User: The target is an MmcQ-like protein from Aeromicrobium.

Target sequence: MTDVHAVCLALPGASLTFPFGEETAVFKVGGKVFAITAAESPTHVTLKAEPEEVTGLVDTYESVARGYHMNKKHWITVQVDGALPAGLVEELVEDSYDLVVDNLPARDRP

Starting minibinder: SEAEADAKEMQSIIELVTKMAAKFDEGDKMKEVAQEARKTGKTEKFEEFAKSLMKVLKPDDAELMKSMVENFVALVKKKAAQ

The predicted pose of the binder on its target:
Amino acid sequence: MTDVHAVCLALPGASLTFPFGEETAVFKVGGKVFAITAAESPTHVTLKAEPEEVTGLVDTYESVARGYHMNKKHWITVQVDGALPAGLVEELVEDSYDLVVDNLPARDRP
Amino acid sequence: SEAEADAKEMQSIIELVTKMAAKFDEGDKMKEVAQEARKTGKTEKFEEFAKSLMKVLKPDDAELMKSMVENFVALVKKKAAQ
């Protein structure tokens, strides 16, 4: 249902990169990662979140887990297969993007 | 099981850091040190090698490598503490 790639690319200054090769899409803003997912037909997306929010999200939603591959204190992995409330995947992507942008130097913000 | 999921995650991290290191012809070395760390529980050689690679990576790729290394080390130490 949610087109994770389109949601990520619609965000100002977002760029798509492939630091691990073509199977894994890494979305960046200001040179910092805000989303990691499959390059084709993503079933989940790994996003940055505030540590205090990570625990609550994981405890509340069966489709949200601590970050796969990434630091489990600052990252979550969200299943995009329809179990979450409508709009929540998009909101979490935007929250990750905003968190990253808020920590950029002002000159690097889109 | 949690142990099986952790083992799969460790293997998946090895594959990703190896692919990143391979761009600098260091893929075989990265794989070697990461597998040794997983097998023995001693992470120092892996951490030192990853740190040296981070000095030549672009800053945003270095940040990505750092996050995966921290997670991998935590998983290895979790397994060793059981």

Advisor: All structures and changes in binding described here are computed predictions, not measurements.

User: What does mutating binder Glu44 to Asp do?

Advisor: It is predicted to be neutral. Position 44 lies in helix 3, where neither glutamate nor the shorter aspartate keeps a steady contact with the target. The starting design remains the baseline, the best design so far, on which each mutant is built and judged.

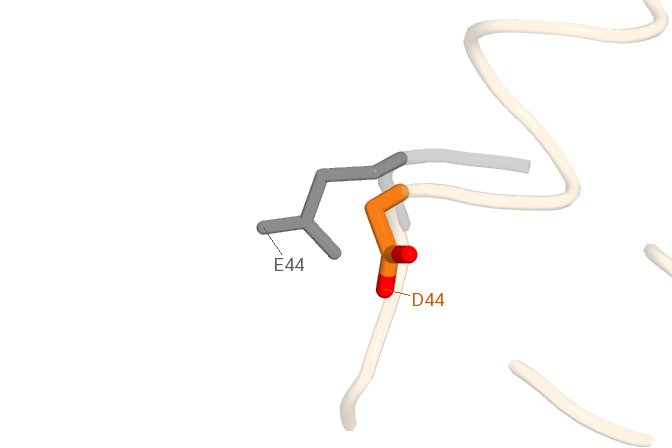
Binder Glu44 to Asp, with the old side chain gray and the new one orange; target residues, blue in close-ups, are too distant to appear. Each close-up shows one of several predicted models, with close polar atoms joined by dashes; the text counts only contacts that most of the models share.

User: What about binder Ser67 to Val, in helix 4?

Advisor: No change is predicted, so the baseline stands. Both residues rest against target Met70, but valine lacks the hydroxyl for serine's hydrogen bond to the backbone of target Asn71. Neighboring hydrogen bonds to target Met70 and Asn71 also disappear, while packing along helix 1 shifts. The extra nonpolar surface may offset the lost bonds.

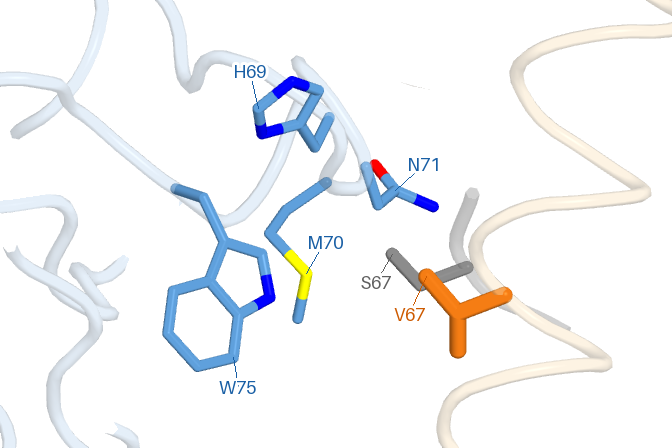
Binder Ser67 to Val, beside target His69, Met70, Asn71 and Trp75.

User: And binder Glu63 to Arg?

Advisor: That gives a large predicted loss, and Glu63 stays. This helix 4 glutamate forms a salt bridge with target Lys32, whereas the mutant cannot be placed reliably on the target. Reversing the charge probably turns an attraction to that lysine into repulsion.

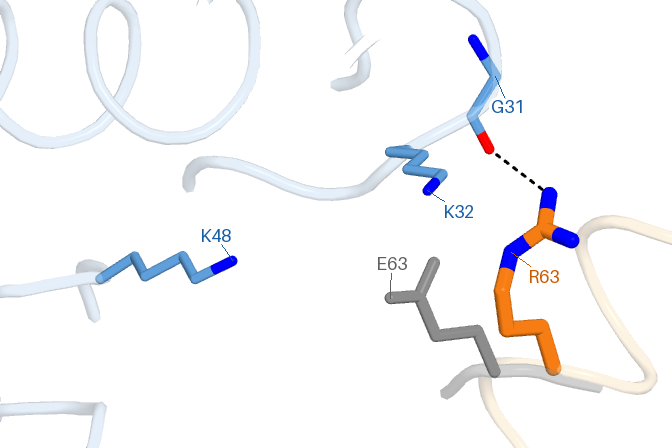
Binder Glu63 to Arg, with target Gly31, Lys32 and Lys48.

User: How does binder Val69 to Ser fare?

Advisor: It is predicted to be beneficial, and Ser69 enters the baseline. Although it belongs to helix 4, position 69 has no lasting contact with the target as either valine or serine, so the contacts do not explain the gain. An effect on how the binder's own helices settle is possible.

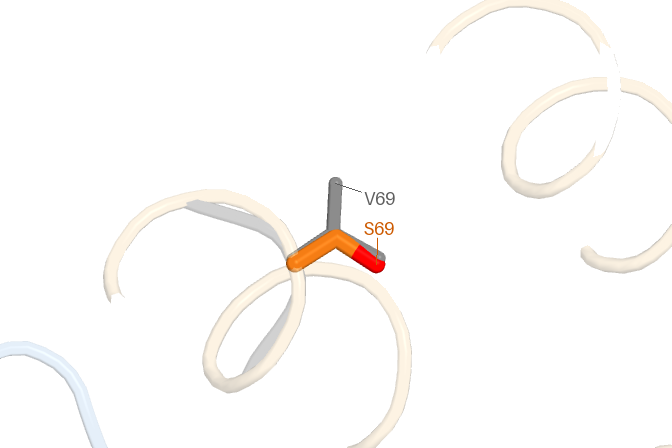
Binder Val69 to Ser, with no target residue near enough to show.

User: What happens with binder Asn71 to Ser?

Advisor: The result is a predicted loss, so asparagine is kept. From helix 4, it hydrogen bonds to the backbones of target His69 and Met70 and packs against both, as well as target Lys72. Serine retains only the bond to His69, and seems too short to span this loop. Binder Ser67 also loses its bond to the backbone of target Asn71, though binder Glu63 gains contact with target Lys32.

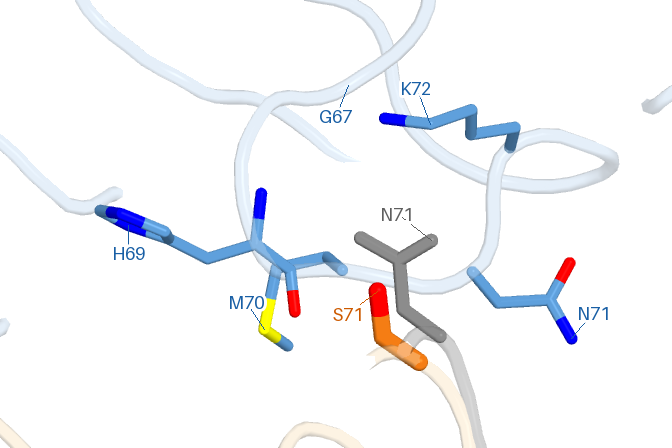
Binder Asn71 to Ser, facing target Gly67, His69, Met70, Asn71 and Lys72.

User: What about binder Met68 to Ile?

Advisor: This mutation is predicted to be neutral and is not carried forward. The helix 4 methionine lies against target Phe20 and His69. Isoleucine keeps Phe20 and trades His69 for target Met70, suggesting that another hydrophobic side chain of similar size can serve here.

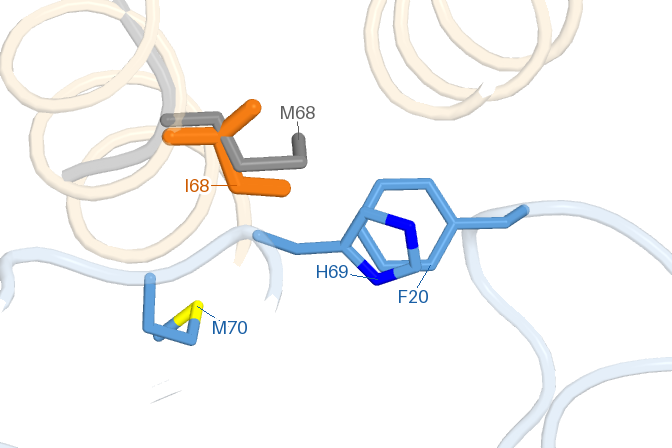
Binder Met68 to Ile, among target Phe20, His69 and Met70.

User: And binder Met20 to Leu, in helix 1?

Advisor: It brings a large predicted gain, and Leu20 joins Ser69 in the baseline. Both side chains pack against target Phe20, but the branched, less flexible leucine may fit the ring better and give up less motion on binding. Other shifts could matter too: binder Lys19 gains a hydrogen bond to the backbone of target Phe20, and binder Glu63 now touches target Val33. Meanwhile, binder Asp61 loses its salt bridge with target Lys28.

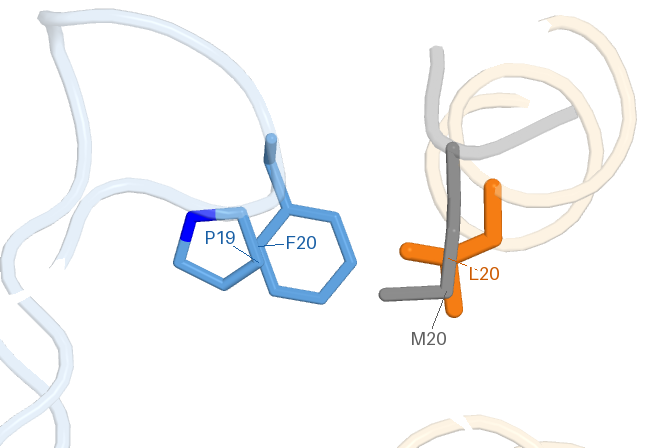
Binder Met20 to Leu, next to target Pro19 and Phe20.

User: What does binder Asn71 to Phe do?

Advisor: It is predicted to be strongly deleterious, leaving the baseline as it is. No dependable bound arrangement emerges for the mutant. A phenyl ring cannot make asparagine's hydrogen bonds to the backbones of target His69 and Met70, and its bulk probably crowds the loop.

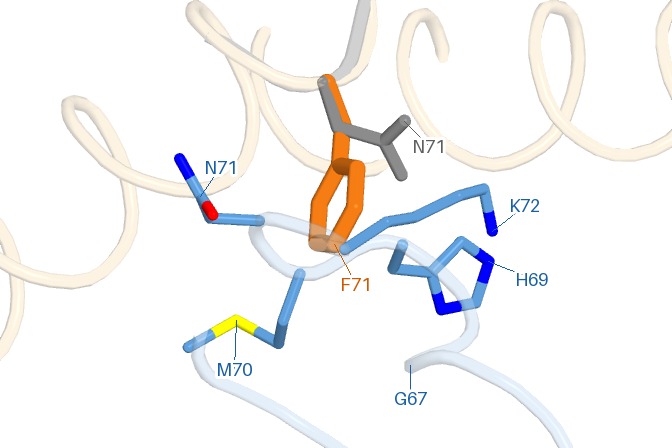
Binder Asn71 to Phe, overlaid on the baseline pose near target Gly67, His69, Met70, Asn71 and Lys72.

User: How about binder Lys19 to Arg?

Advisor: Predicted binding is about the same, and Lys19 stays. In helix 1, either residue lies along target Phe20 and hydrogen bonds to its backbone. The two long, positively charged side chains appear to do the same job.

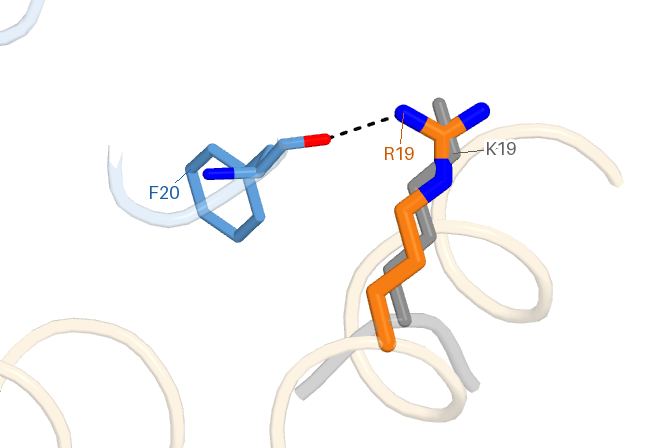
Binder Lys19 to Arg, alongside target Phe20.

User: What comes of binder Ser12 to Phe?

Advisor: A large loss is predicted, so the baseline keeps Ser12. This helix 1 serine both touches and hydrogen bonds to target His69. Phenylalanine still touches the histidine but cannot form the bond. Packing is also lost between binder Glu9 and target Tyr68, binder Glu63 and target Val33, and binder Met68 and target His69. The ring may be too large for the space, unsettling both contacting helices.

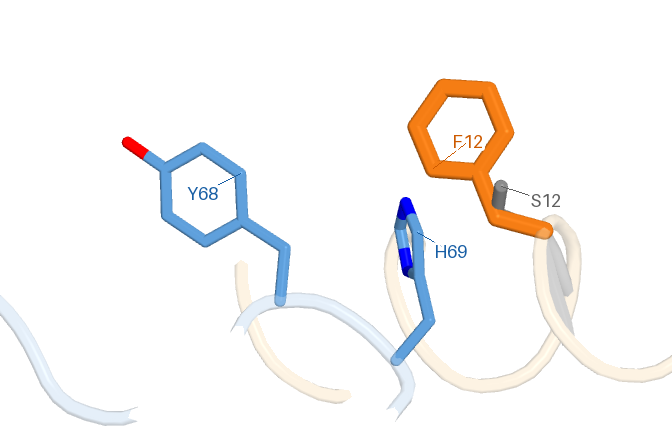
Binder Ser12 to Phe, beside target Tyr68 and His69.

User: And binder Asp60 to Val?

Advisor: This is a predicted gain, and the baseline now carries Val60 along with Leu20 and Ser69. The helix 4 aspartate packs against target Lys28, a strand residue, and forms a salt bridge with it. Valine keeps only the packing. It may suit the hydrocarbon part of the lysine better, and it is generally cheaper to remove from water than a charged group, which could outweigh the lost bridge.

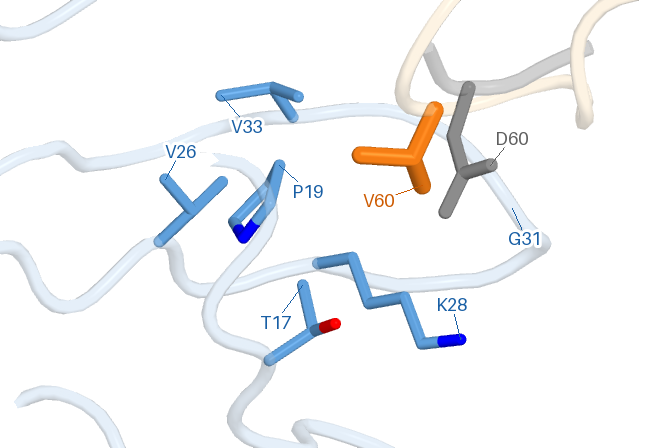
Binder Asp60 to Val, with target Thr17, Pro19, Val26, Lys28, Gly31 and Val33.

User: What about binder Glu63 to Lys?

Advisor: The mutation is predicted to be highly deleterious and is not kept. In this baseline, glutamate sits against target Lys32 and Val33 and hydrogen bonds to the backbone of Val33. With lysine, the binder's placement becomes uncertain. Like arginine, lysine cannot accept that bond and brings positive charge near target Lys32, so both mutants point to a preference for an acidic residue.

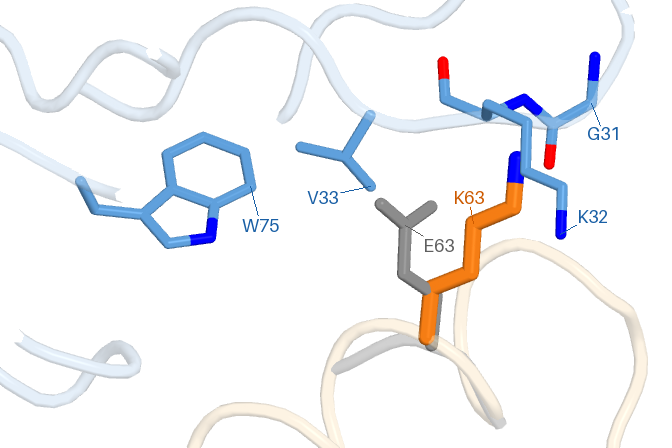
Binder Glu63 to Lys, overlaid on the baseline pose near target Gly31, Lys32, Val33 and Trp75.

User: How does binder Glu9 to Leu fare?

Advisor: It gives a large predicted loss, and Glu9 remains. From helix 1, glutamate packs against target Tyr68, hydrogen bonds to the backbone of target His69 and forms a salt bridge with target Lys72. The mutant has no well-defined position on the target. Leucine can supply neither polar interaction, which probably accounts for the loss.

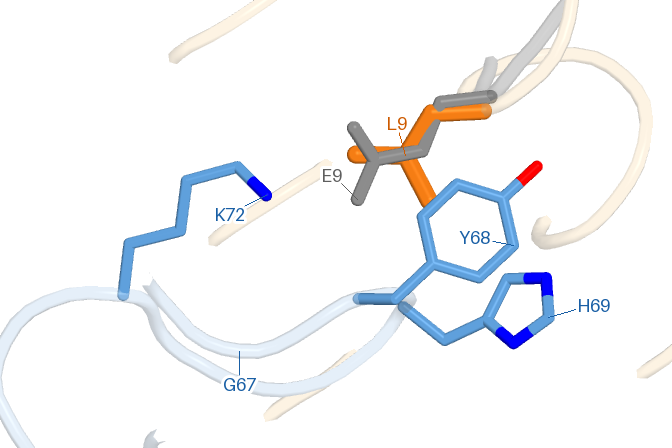
Binder Glu9 to Leu, superimposed on the baseline pose with target Gly67, Tyr68, His69 and Lys72.

User: And binder Asp61 to Val?

Advisor: Here the predicted loss is large, so the baseline is unchanged. Asp61 only grazes target Pro19 in this baseline, yet the valine mutant cannot be positioned with confidence. The contacts do not account for this. Aspartate often stabilizes the first turn of a helix, so valine might disturb the start of helix 4.

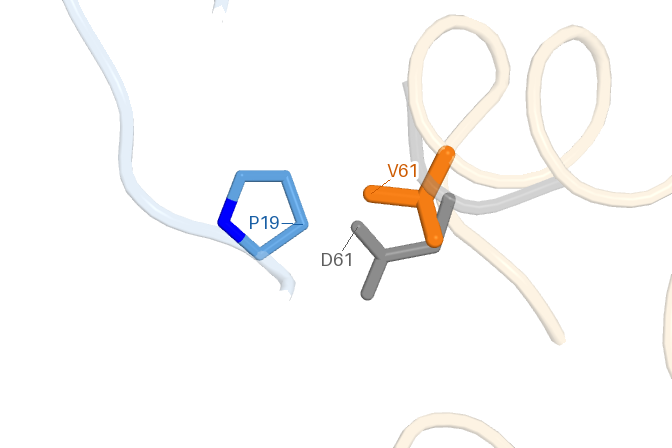
Binder Asp61 to Val, overlaid on the baseline pose beside target Pro19.

User: What does binder Lys19 to Trp do?

Advisor: It is predicted to be neutral, and lysine is retained. In this baseline, lysine simply rests against target Phe20. Tryptophan does so too and reaches target Gly21, while binder Leu64 loses touch with target Val33. Together with the arginine mutant, this suggests that covering Phe20 here does not require a positive charge.

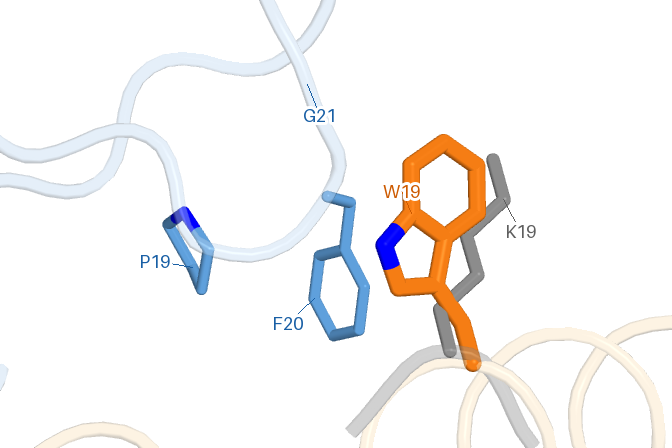
Binder Lys19 to Trp, with target Pro19, Phe20 and Gly21.

User: What about binder Asn71 to Gly?

Advisor: Glycine is predicted to be deleterious, so asparagine stays. Its hydrogen bonds to the backbones of target His69 and Met70 vanish, and glycine only brushes target Met70 and Asn71. Binder Leu64 also loses contact with target Met70. New contacts from binder Ser67 to target Trp75 and from binder Glu70 to target Asn71 apparently do not compensate. As with serine and phenylalanine, the likely problem is losing asparagine's combination of reach and hydrogen bonding.

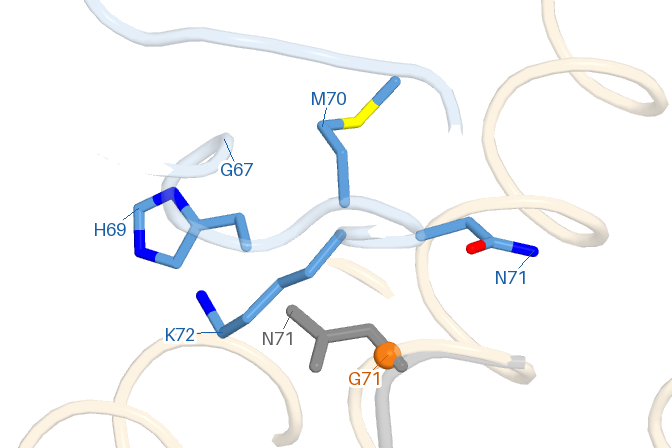
Binder Asn71 to Gly, facing target Gly67, His69, Met70, Asn71 and Lys72.

User: Which design is best overall?

Advisor: The best combines binder Met20 to Leu, Asp60 to Val and Val69 to Ser. It shows a large predicted gain over the start, with a confidently modelled interface.

Its sequence is: SEAEADAKEMQSIIELVTKLAAKFDEGDKMKEVAQEARKTGKTEKFEEFAKSLMKVLKPVDAELMKSMSENFVALVKKKAAQ

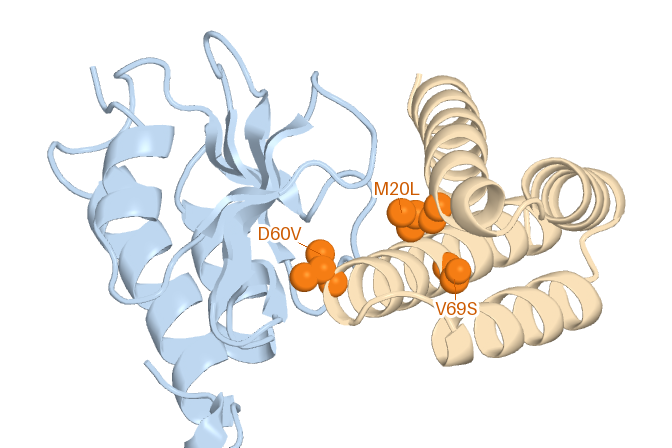
The final complex, with the target pale blue, the binder pale orange and the side chains that differ from the start as orange spheres.

User: What does this target want from a binder?

Advisor: The predictions favor a hydrophobic center, supplied by helices 1 and 4, around target Phe20 and nearby Pro19, Val33, His69 and Met70. Binder Ile13, Leu16, Leu20, Leu64 and Met68 cover this patch. Leucine is strongly preferred to methionine at binder position 20, while position 68 also accepts isoleucine, and position 19 takes lysine, arginine or tryptophan.

Along the target loop from Tyr68 to Lys72, they favor polar binder side chains of a fitting size: glutamate at 9, a small hydrogen-bonding serine at 12 and asparagine at 71. Binder position 67 is more tolerant, accepting serine or valine. Against the target strands, they favor binder Glu63 beside target Lys32 and Val33, and binder Val60 against target Lys28. Binder Ser69 and Asp61 are also preferred to valine, for reasons the contacts leave open.

The binder changes to avoid, according to the predictions, are a positive charge at 63, a bulky ring at 12, hydrophobic replacements for the acids at 9 and 61, and either shrinking Asn71 or making it aromatic.